Binder mutations against a large polyvalent protein-associated domain

The target is a large polyvalent protein-associated domain-containing protein from the Microgenomates group.

Target sequence: MAKGKRKSKFDKARDKAHRFYFNKWRGNEKTTPAFGQKIRVTRSGWNHLINPYHKRTKVEQARRFEVLPLARKLLEEAQTFQEHRKDNFGHYFAFVGYVGGRKIKVVVRSKTFHGQKFFFSVMIVL

Starting minibinder sequence: SIFEKIGSSVENSVDKILAADGVPDKSNAEETLKVKQSKKKVDVDMTLTYKDANGNKKTRTVKMTIKL

The two are predicted to dock like this:
């Protein structure tokens, strides 16, 4: 048995999501129907996704990692966003939909309404 | 595009509301949109929060419809 093979479910989910995010999604973004542009997937978006400031259990965070590929699918397929907020920090567009039998919410951020869009977060809607 | 039409409709509504209340600059206004797409249309509910010319906080709600 190789030493160091003891990974938690959380660690496995995070590592898989990290590989998906950086190796499969980032750099392979597709033009989205809702914006007519690519939603950029960046290191800053990953850092926000893993940010411990929100009080989430490891189980809740692992589930967010597990649905990350569904977030990509929702953004590539959705014809429009469902919610938007503009404040002093910018614009936030929320996509809510059922993908893979799960209801999820994906947030996309931009500095201006028409400007470059960036993946910001994903969550499961209960 | 639907996105461009939403943007234009929201911008026009914000400009009209602020002009009617004598507010010269929309930079301090905050907005939220709720968007509901159906087969034939897109409905947009905007809530706009701003300070009027007298410094009083105001909230206005506007409904917009974009035909597909």
């Amino acid at each position: 048995m190789a030493k160091g093979k003891r990974k938690s479910k959380f660690d496995k989910a995070r590592d898989k999501a990290h590989r998906f995010y950086f190796n499969k999604w980032r750099g392979n973004e597709k033009t989205t129907p809702a914006f007519g542009q690519k939603i950029r997937v960046t290191r800053s978006g990953w850092n926000h996704l893993i940010n411990p400031y929100h009080k989430r259990t490891k189980v809740e965070q692992a589930r967010r990692f597990e649905v990350l590929p569904l977030a990509r699918k929702l953004l590539e397929e959705a014809q429009t966003f469902q919610e938007h907020r503009k404040d002093n920090f910018g614009h936030y567009f929320a996509f809510v939909g059922y993908v893979g039998g799960r209801k999820i919410k994906v947030v996309v951020r931009s500095k201006t309404f028409h400007g470059q869009k960036f993946f910001f977060s994903v969550m499961i809607v209960l | 595009s639907i996105f461009e039409k939403i943007g234009s409709s929201v911008e026009n509504s914000v400009d009209k509301i602020l002009a009617a209340d004598g507010v010269p600059d929309k930079s301090n206004a905050e907005e939220t949109l709720k968007v509901k797409q159906s087969k034939k249309k897109v409905d947009v509910d905007m809530t706009l929060t701003y300070k009027d010319a007298n410094g009083n906080k105001k909230t206005r709600t506007v409904k917009m419809t974009i035909k597909l």

All structures here are models, so every effect on binding is a prediction and not a measurement.

1. What happens when the starting design takes Phe3Asn and Leu33Tyr? Predicted binding is much weaker. In the starting design, Phe3 of the binder's first helix nestles among target Phe35, Phe81, Phe93, Phe113 and His114, while Leu33 of its first strand rests against target Phe81 and His84. Small, polar asparagine is probably a poor match for that aromatic cluster, but the variant cannot be placed reliably and neither mutation can be singled out. The starting design remains the working design.

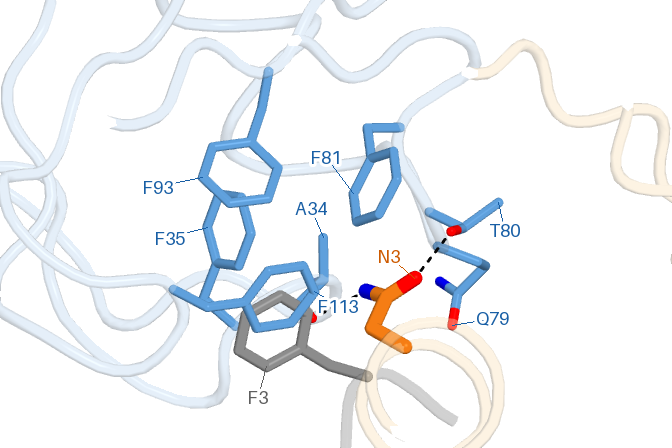
Phe3Asn beside target Phe35, Phe81, Phe93 and Phe113, with the old side chain in gray, the new one in orange and target residues in blue. In every panel, a dashed line is a polar contact in that particular model; the text goes by what most predictions agree on, which may be fewer bonds.

2. How do Glu4Tyr, Ile6Val, Thr32Glu and Leu33Val fare together? Computed binding goes down sharply. The binder's Tyr4 makes fuller contact with target His114, and Glu32 lies against target Arg85 as threonine did. However, Val6 only grazes target Phe81, and Val33 loses it altogether. Shortening both side chains may leave that ring poorly covered, and the variant is dropped.

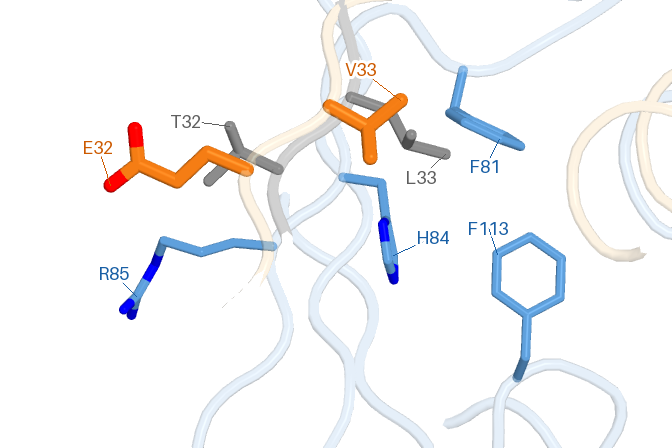
Leu33Val and Thr32Glu with target Phe81, His84, Arg85 and Phe113.

3. What comes of Phe3Met, Ile6Val, Lys26Ser and Glu30Asp? The modelled interaction gets far weaker, with no dependable binding position. The binder's Lys26 and Glu30 only brushed target Lys86, whereas Phe3 and Ile6 both leaned on target Phe81. Losing a ring and trimming its neighbor is the likelier cause, and the working design stays as it was.

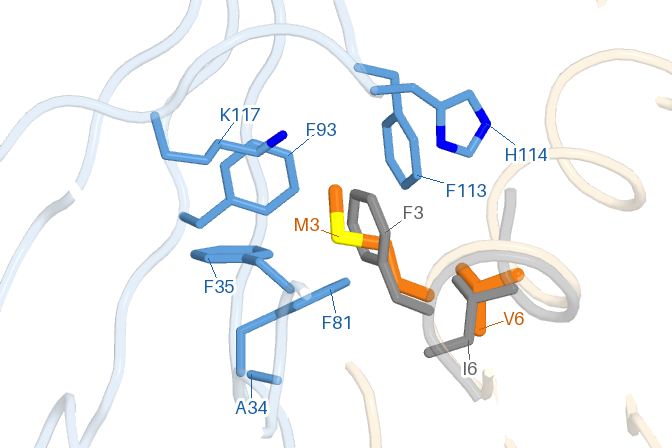
Phe3Met and Ile6Val with target Phe35, Phe81, Phe93, Phe113 and His114.

4. What is the effect of Glu4Tyr, Ile6Gln, Thr32Ala and Gln37Asp? Predicted binding is far weaker. Before the change, the binder's Ile6, Thr32 and Gln37 met target Phe81, Arg85 and Thr80, respectively. Making the first polar and shortening the others could erode all these contacts, though the variant's placement is too uncertain to confirm it. None of the mutations is kept.

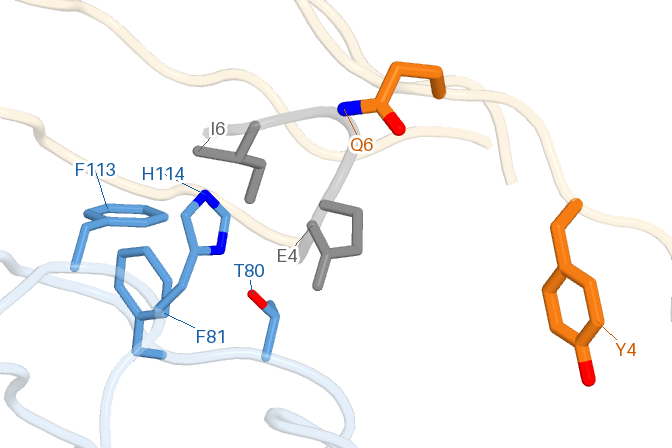
Ile6Gln and Glu4Tyr, laid onto the earlier design's pose, with target Thr80, Phe81, Phe113 and His114.

5. What do Ala29Val and Gln37His do? The modelled interaction gets stronger. In the binder's loop, Val29 keeps the backbone hydrogen bond that alanine made to target Lys86. On the strand, His37 touches target Gln79 as well as Thr80, which glutamine already reached. The flat ring may offer that target loop more surface, although valine could also contribute. This variant becomes the working design.

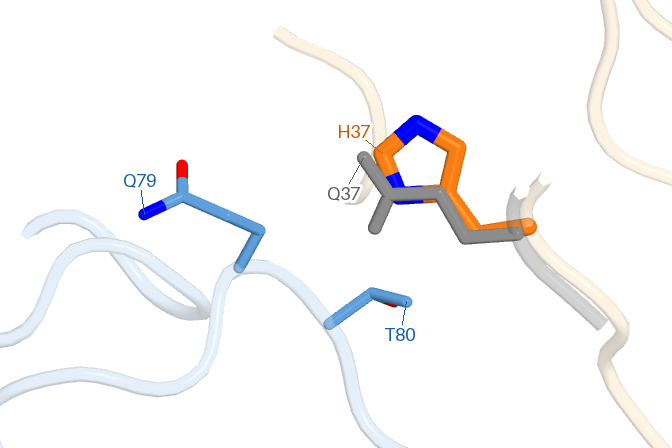
Gln37His with target Gln79 and Thr80.

6. How does the design respond to Glu11Gln, Glu30Gln, Lys34Ala and Val35Gln? Computed binding drops steeply, and the model finds no trustworthy arrangement. The binder's Glu11 and Lys34 had little or no target contact, and Glu30 lay against target Asp87. Val35 rested on target Phe81 and Gln82 and paired its backbone with the latter. Valine favors strands and suits an aromatic neighbor, so its loss is a plausible cause. The variant is set aside.

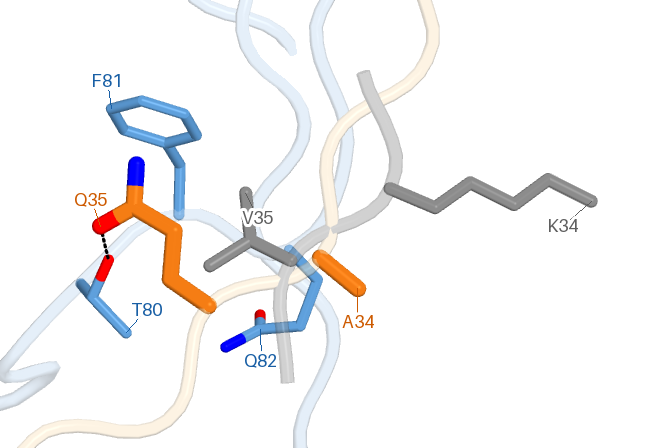
Val35Gln and Lys34Ala with target Thr80, Phe81 and Gln82.

7. What follows from Glu4Asn, Asp15Asn, Ser27Lys and Glu31Gln? Predicted binding is stronger. The binder's Gln31 keeps its contact with target His84 and its backbone bond to Lys86, but no longer leans against that lysine. Asn4 and Lys27 stay at the fringe of the interface, and Asn15 stays clear of it. The contacts do not explain the gain, and all four mutations enter the working design together.

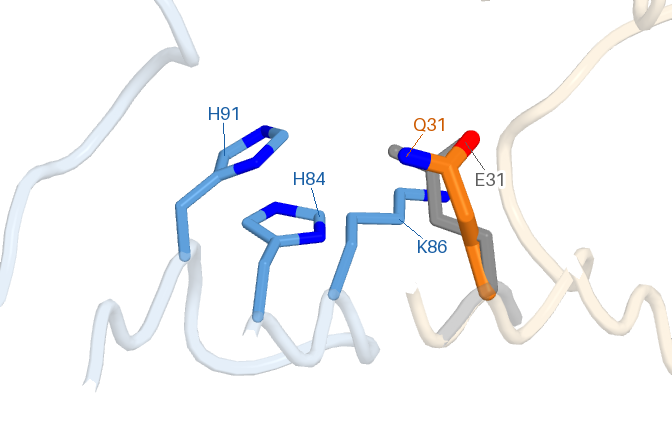
Glu31Gln with target His84, Lys86 and His91.

8. Where do Ile6Leu, Lys26Gln, Gln31Tyr and Leu33Ala leave the design? Computed binding is about the same. The binder's Leu6 still covers target Phe81, and Tyr31 lies against both His84 and Lys86 of the target. Ala33 keeps only its backbone bond to His84, while Gln26 loses the backbone bond to Lys86 that lysine makes in the working design. Gains may offset losses, so Leu33 appears replaceable in at least this setting. The working design is retained.

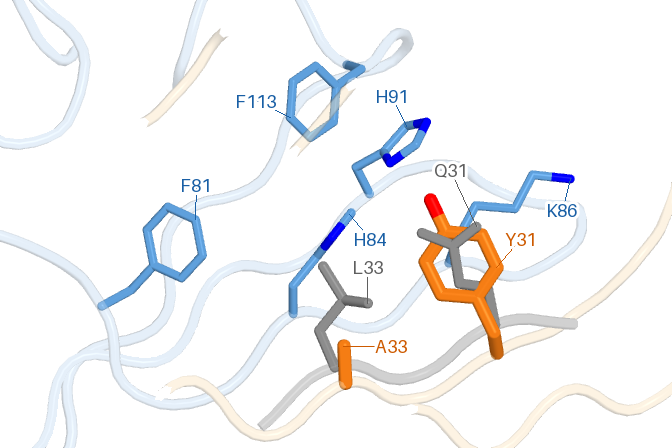
Gln31Tyr and Leu33Ala with target Phe81, His84, Lys86 and Phe113.

9. What about Lys5Met with Asn28Asp? The modelled interaction is essentially unchanged. Binder position 5 has no lasting target contact with either side chain. Asp28 forms a hydrogen bond to target Asn88, which asparagine only skimmed. Such a bond between loops may do little more than replace bonds to water, and neither mutation is carried forward.

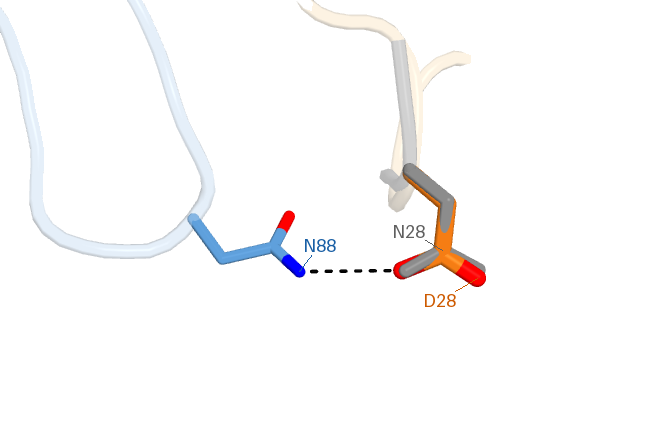
Asn28Asp with target Asn88.

10. How do Lys26Glu, Lys27Ala, Glu30Ser and Gln31Val play out? Predicted binding becomes much weaker. Binder positions 26 and 27 lose touch with the target, Ser30 gives up the contact with target Asp87, and Val31 keeps its backbone bond to target Lys86 but no longer reaches His84. The binder's Thr32 also leaves target Arg85. This end of the strand pairing seems to loosen as a whole, and the variant is discarded.

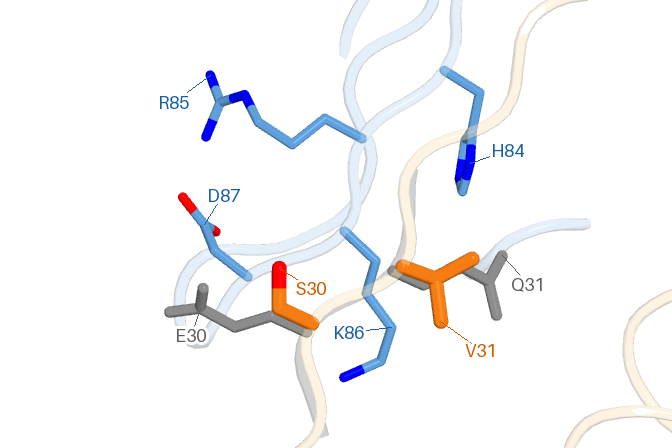
Gln31Val and Glu30Ser with target His84, Arg85, Lys86 and Asp87.

11. What results from Phe3Met and Leu33Phe? Computed binding goes a long way down. The binder's Met3 still meets target Phe35, Phe93 and Phe113, but misses Phe81 and His114. Its Phe33 keeps leucine's contacts and adds target Phe113. A flexible methionine may fill the cluster less well than a ring, or the bulkier Phe33 may crowd it. The working design stands.

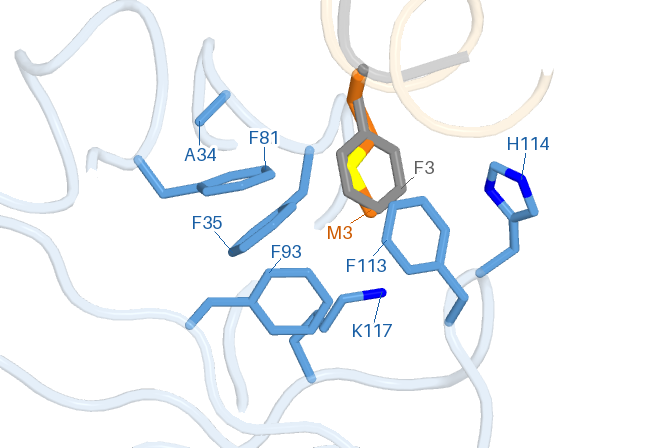
Phe3Met with target Phe35, Phe81, Phe93, Phe113 and His114.

12. What happens with Ile6Val, Lys27Arg, Leu33Val and His37Phe? The modelled interaction gets much weaker, and the binder's position becomes uncertain. Its Lys27 was peripheral and His37 sat against target Thr80, while Ile6 and Leu33 both touched target Phe81. The same pair of valines appeared in variant 2, which again suggests too little bulk around that ring. These mutations are left behind.

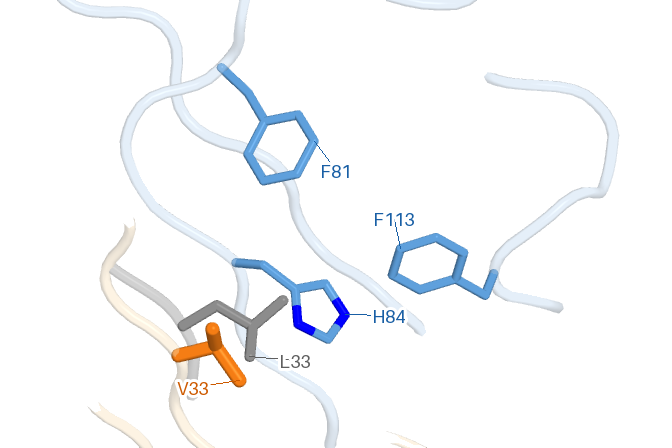
Leu33Val with target Phe81, His84 and Phe113.

13. How does Phe3Glu fare alongside Lys34Tyr? Predicted binding is far weaker. The binder's Glu3 gains a hydrogen bond to target His114 and a salt bridge with Lys117, and Tyr34 settles against target Glu83. Yet position 3 loses target Phe81 and Phe93, while the binder's Leu33 and Thr32 lose Phe81 and Arg85, respectively. The polar bonds probably cannot repay the cost of putting a charge among aromatic rings. The variant is not adopted.

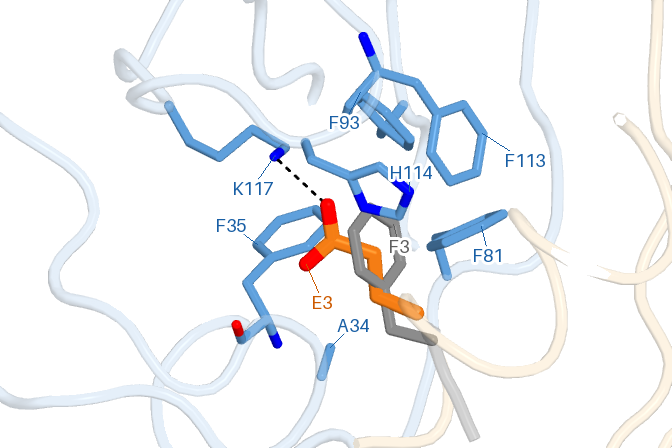
Phe3Glu with target Phe35, Phe81, Phe93, Phe113, His114 and Lys117.

14. What do Lys27Ala, Asn28Gly, Val29Ala and His37Gln bring? Computed binding holds roughly steady. A backbone bond to target Lys86 shifts from binder position 26 to 27, and Ala29 keeps its own. Gly28 loses a faint contact with target Asn88, while Gln37 meets target Thr80 as histidine does. The loop seems able to adjust, and the mutations from variant 5 are not essential in this combination. The working design carries on unchanged.

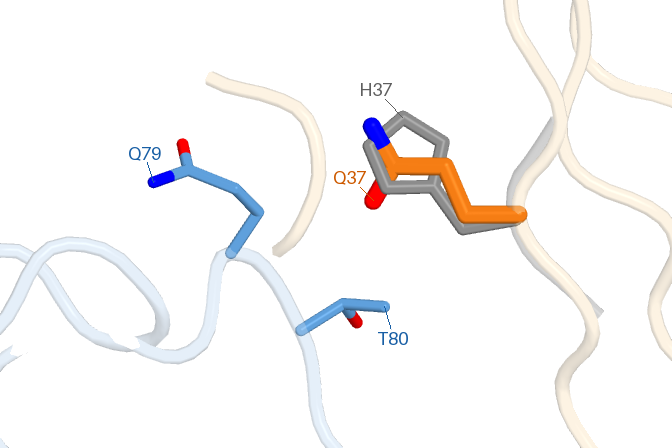
His37Gln with target Gln79 and Thr80.

15. What is the outcome of Phe3Asn, Lys27Met, Val29Ala and Leu33Met? The modelled interaction weakens greatly. The binder's Asn3 gains a backbone bond to target Ala34 but loses Phe81, Phe93 and His114, and Met33 trades target Phe81 for Phe113. Neighbors of Asn3 pick up new contacts, and the loop's bonds to target Lys86 rearrange as in variant 14. Thinner coverage of the aromatic cluster is the likely cost, and the variant is passed over.

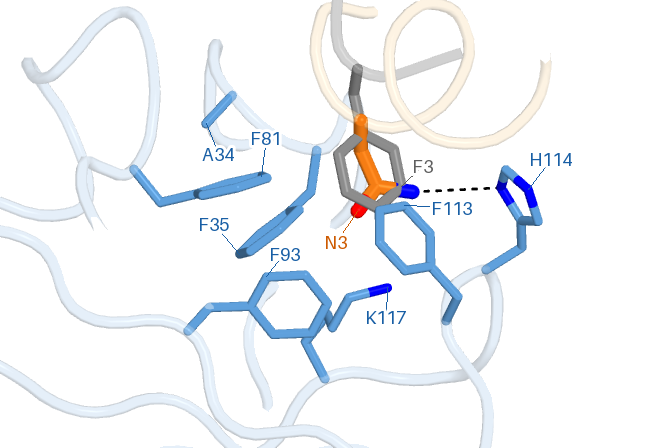
Phe3Asn with target Ala34, Phe35, Phe81, Phe93, Phe113 and His114.

16. What do Phe3Leu and Glu30His change? Computed binding goes down markedly. The binder's Leu3 reaches the same target residues as phenylalanine and adds a backbone bond to target Ala34, while His30 still meets target Asp87. Elsewhere in the binder, Asn4 gains a hydrogen bond to target His114 and Leu33 slips off target Phe81. The contacts hardly explain so large a drop, though leucine cannot stack as a ring does. The working design is kept.

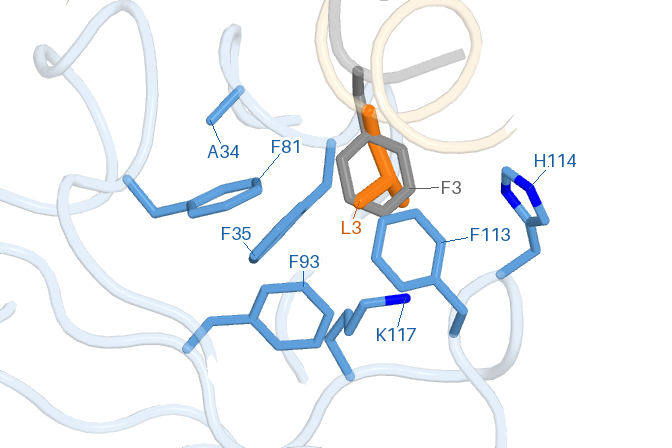
Phe3Leu with target Ala34, Phe35, Phe81, Phe93, Phe113 and His114.

The best design overall is variant 7, which carries Glu4Asn, Asp15Asn, Ser27Lys, Ala29Val, Glu31Gln and Gln37His. Its interface is modelled with confidence, and its predicted binding is stronger than that of the starting design.

Final sequence: SIFNKIGSSVENSVNKILAADGVPDKKNVEQTLKVKHSKKKVDVDMTLTYKDANGNKKTRTVKMTIKL

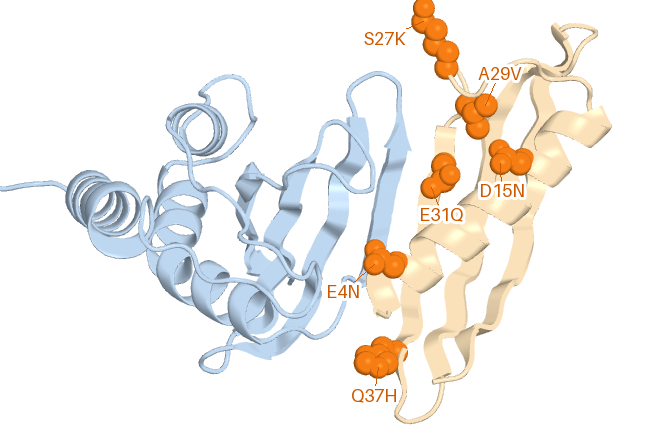
The final complex, with the target in pale blue, the binder in pale orange and the side chains that differ from the start as orange spheres.

The predictions favor a binder that fills the target's aromatic cluster and pairs a strand alongside it. They prefer phenylalanine at binder position 3, among target Phe35, Phe81, Phe93, Phe113 and His114. Every variant replacing it has much weaker predicted binding, although each also carries other mutations. Target Phe81 is best covered by nonpolar side chains, with isoleucine or leucine at binder position 6, leucine at 33 and valine at 35. Alanine at 33 is tolerated in one combination that includes Leu6 and Tyr31.

Along the strand, binder positions 31, 33 and 35 bond through their backbones to target Lys86, His84 and Gln82. The models favor a side chain at 31 that reaches target His84, such as glutamine, along with Glu30, Thr32 and histidine or glutamine at 37. The loop from 26 to 29 holds target Lys86 through its backbone and accepts more variety. The predictions argue against valine or glutamine at 6, against shortening positions 30 and 31 together, and against trading aromatic contact for extra hydrogen bonds or a salt bridge.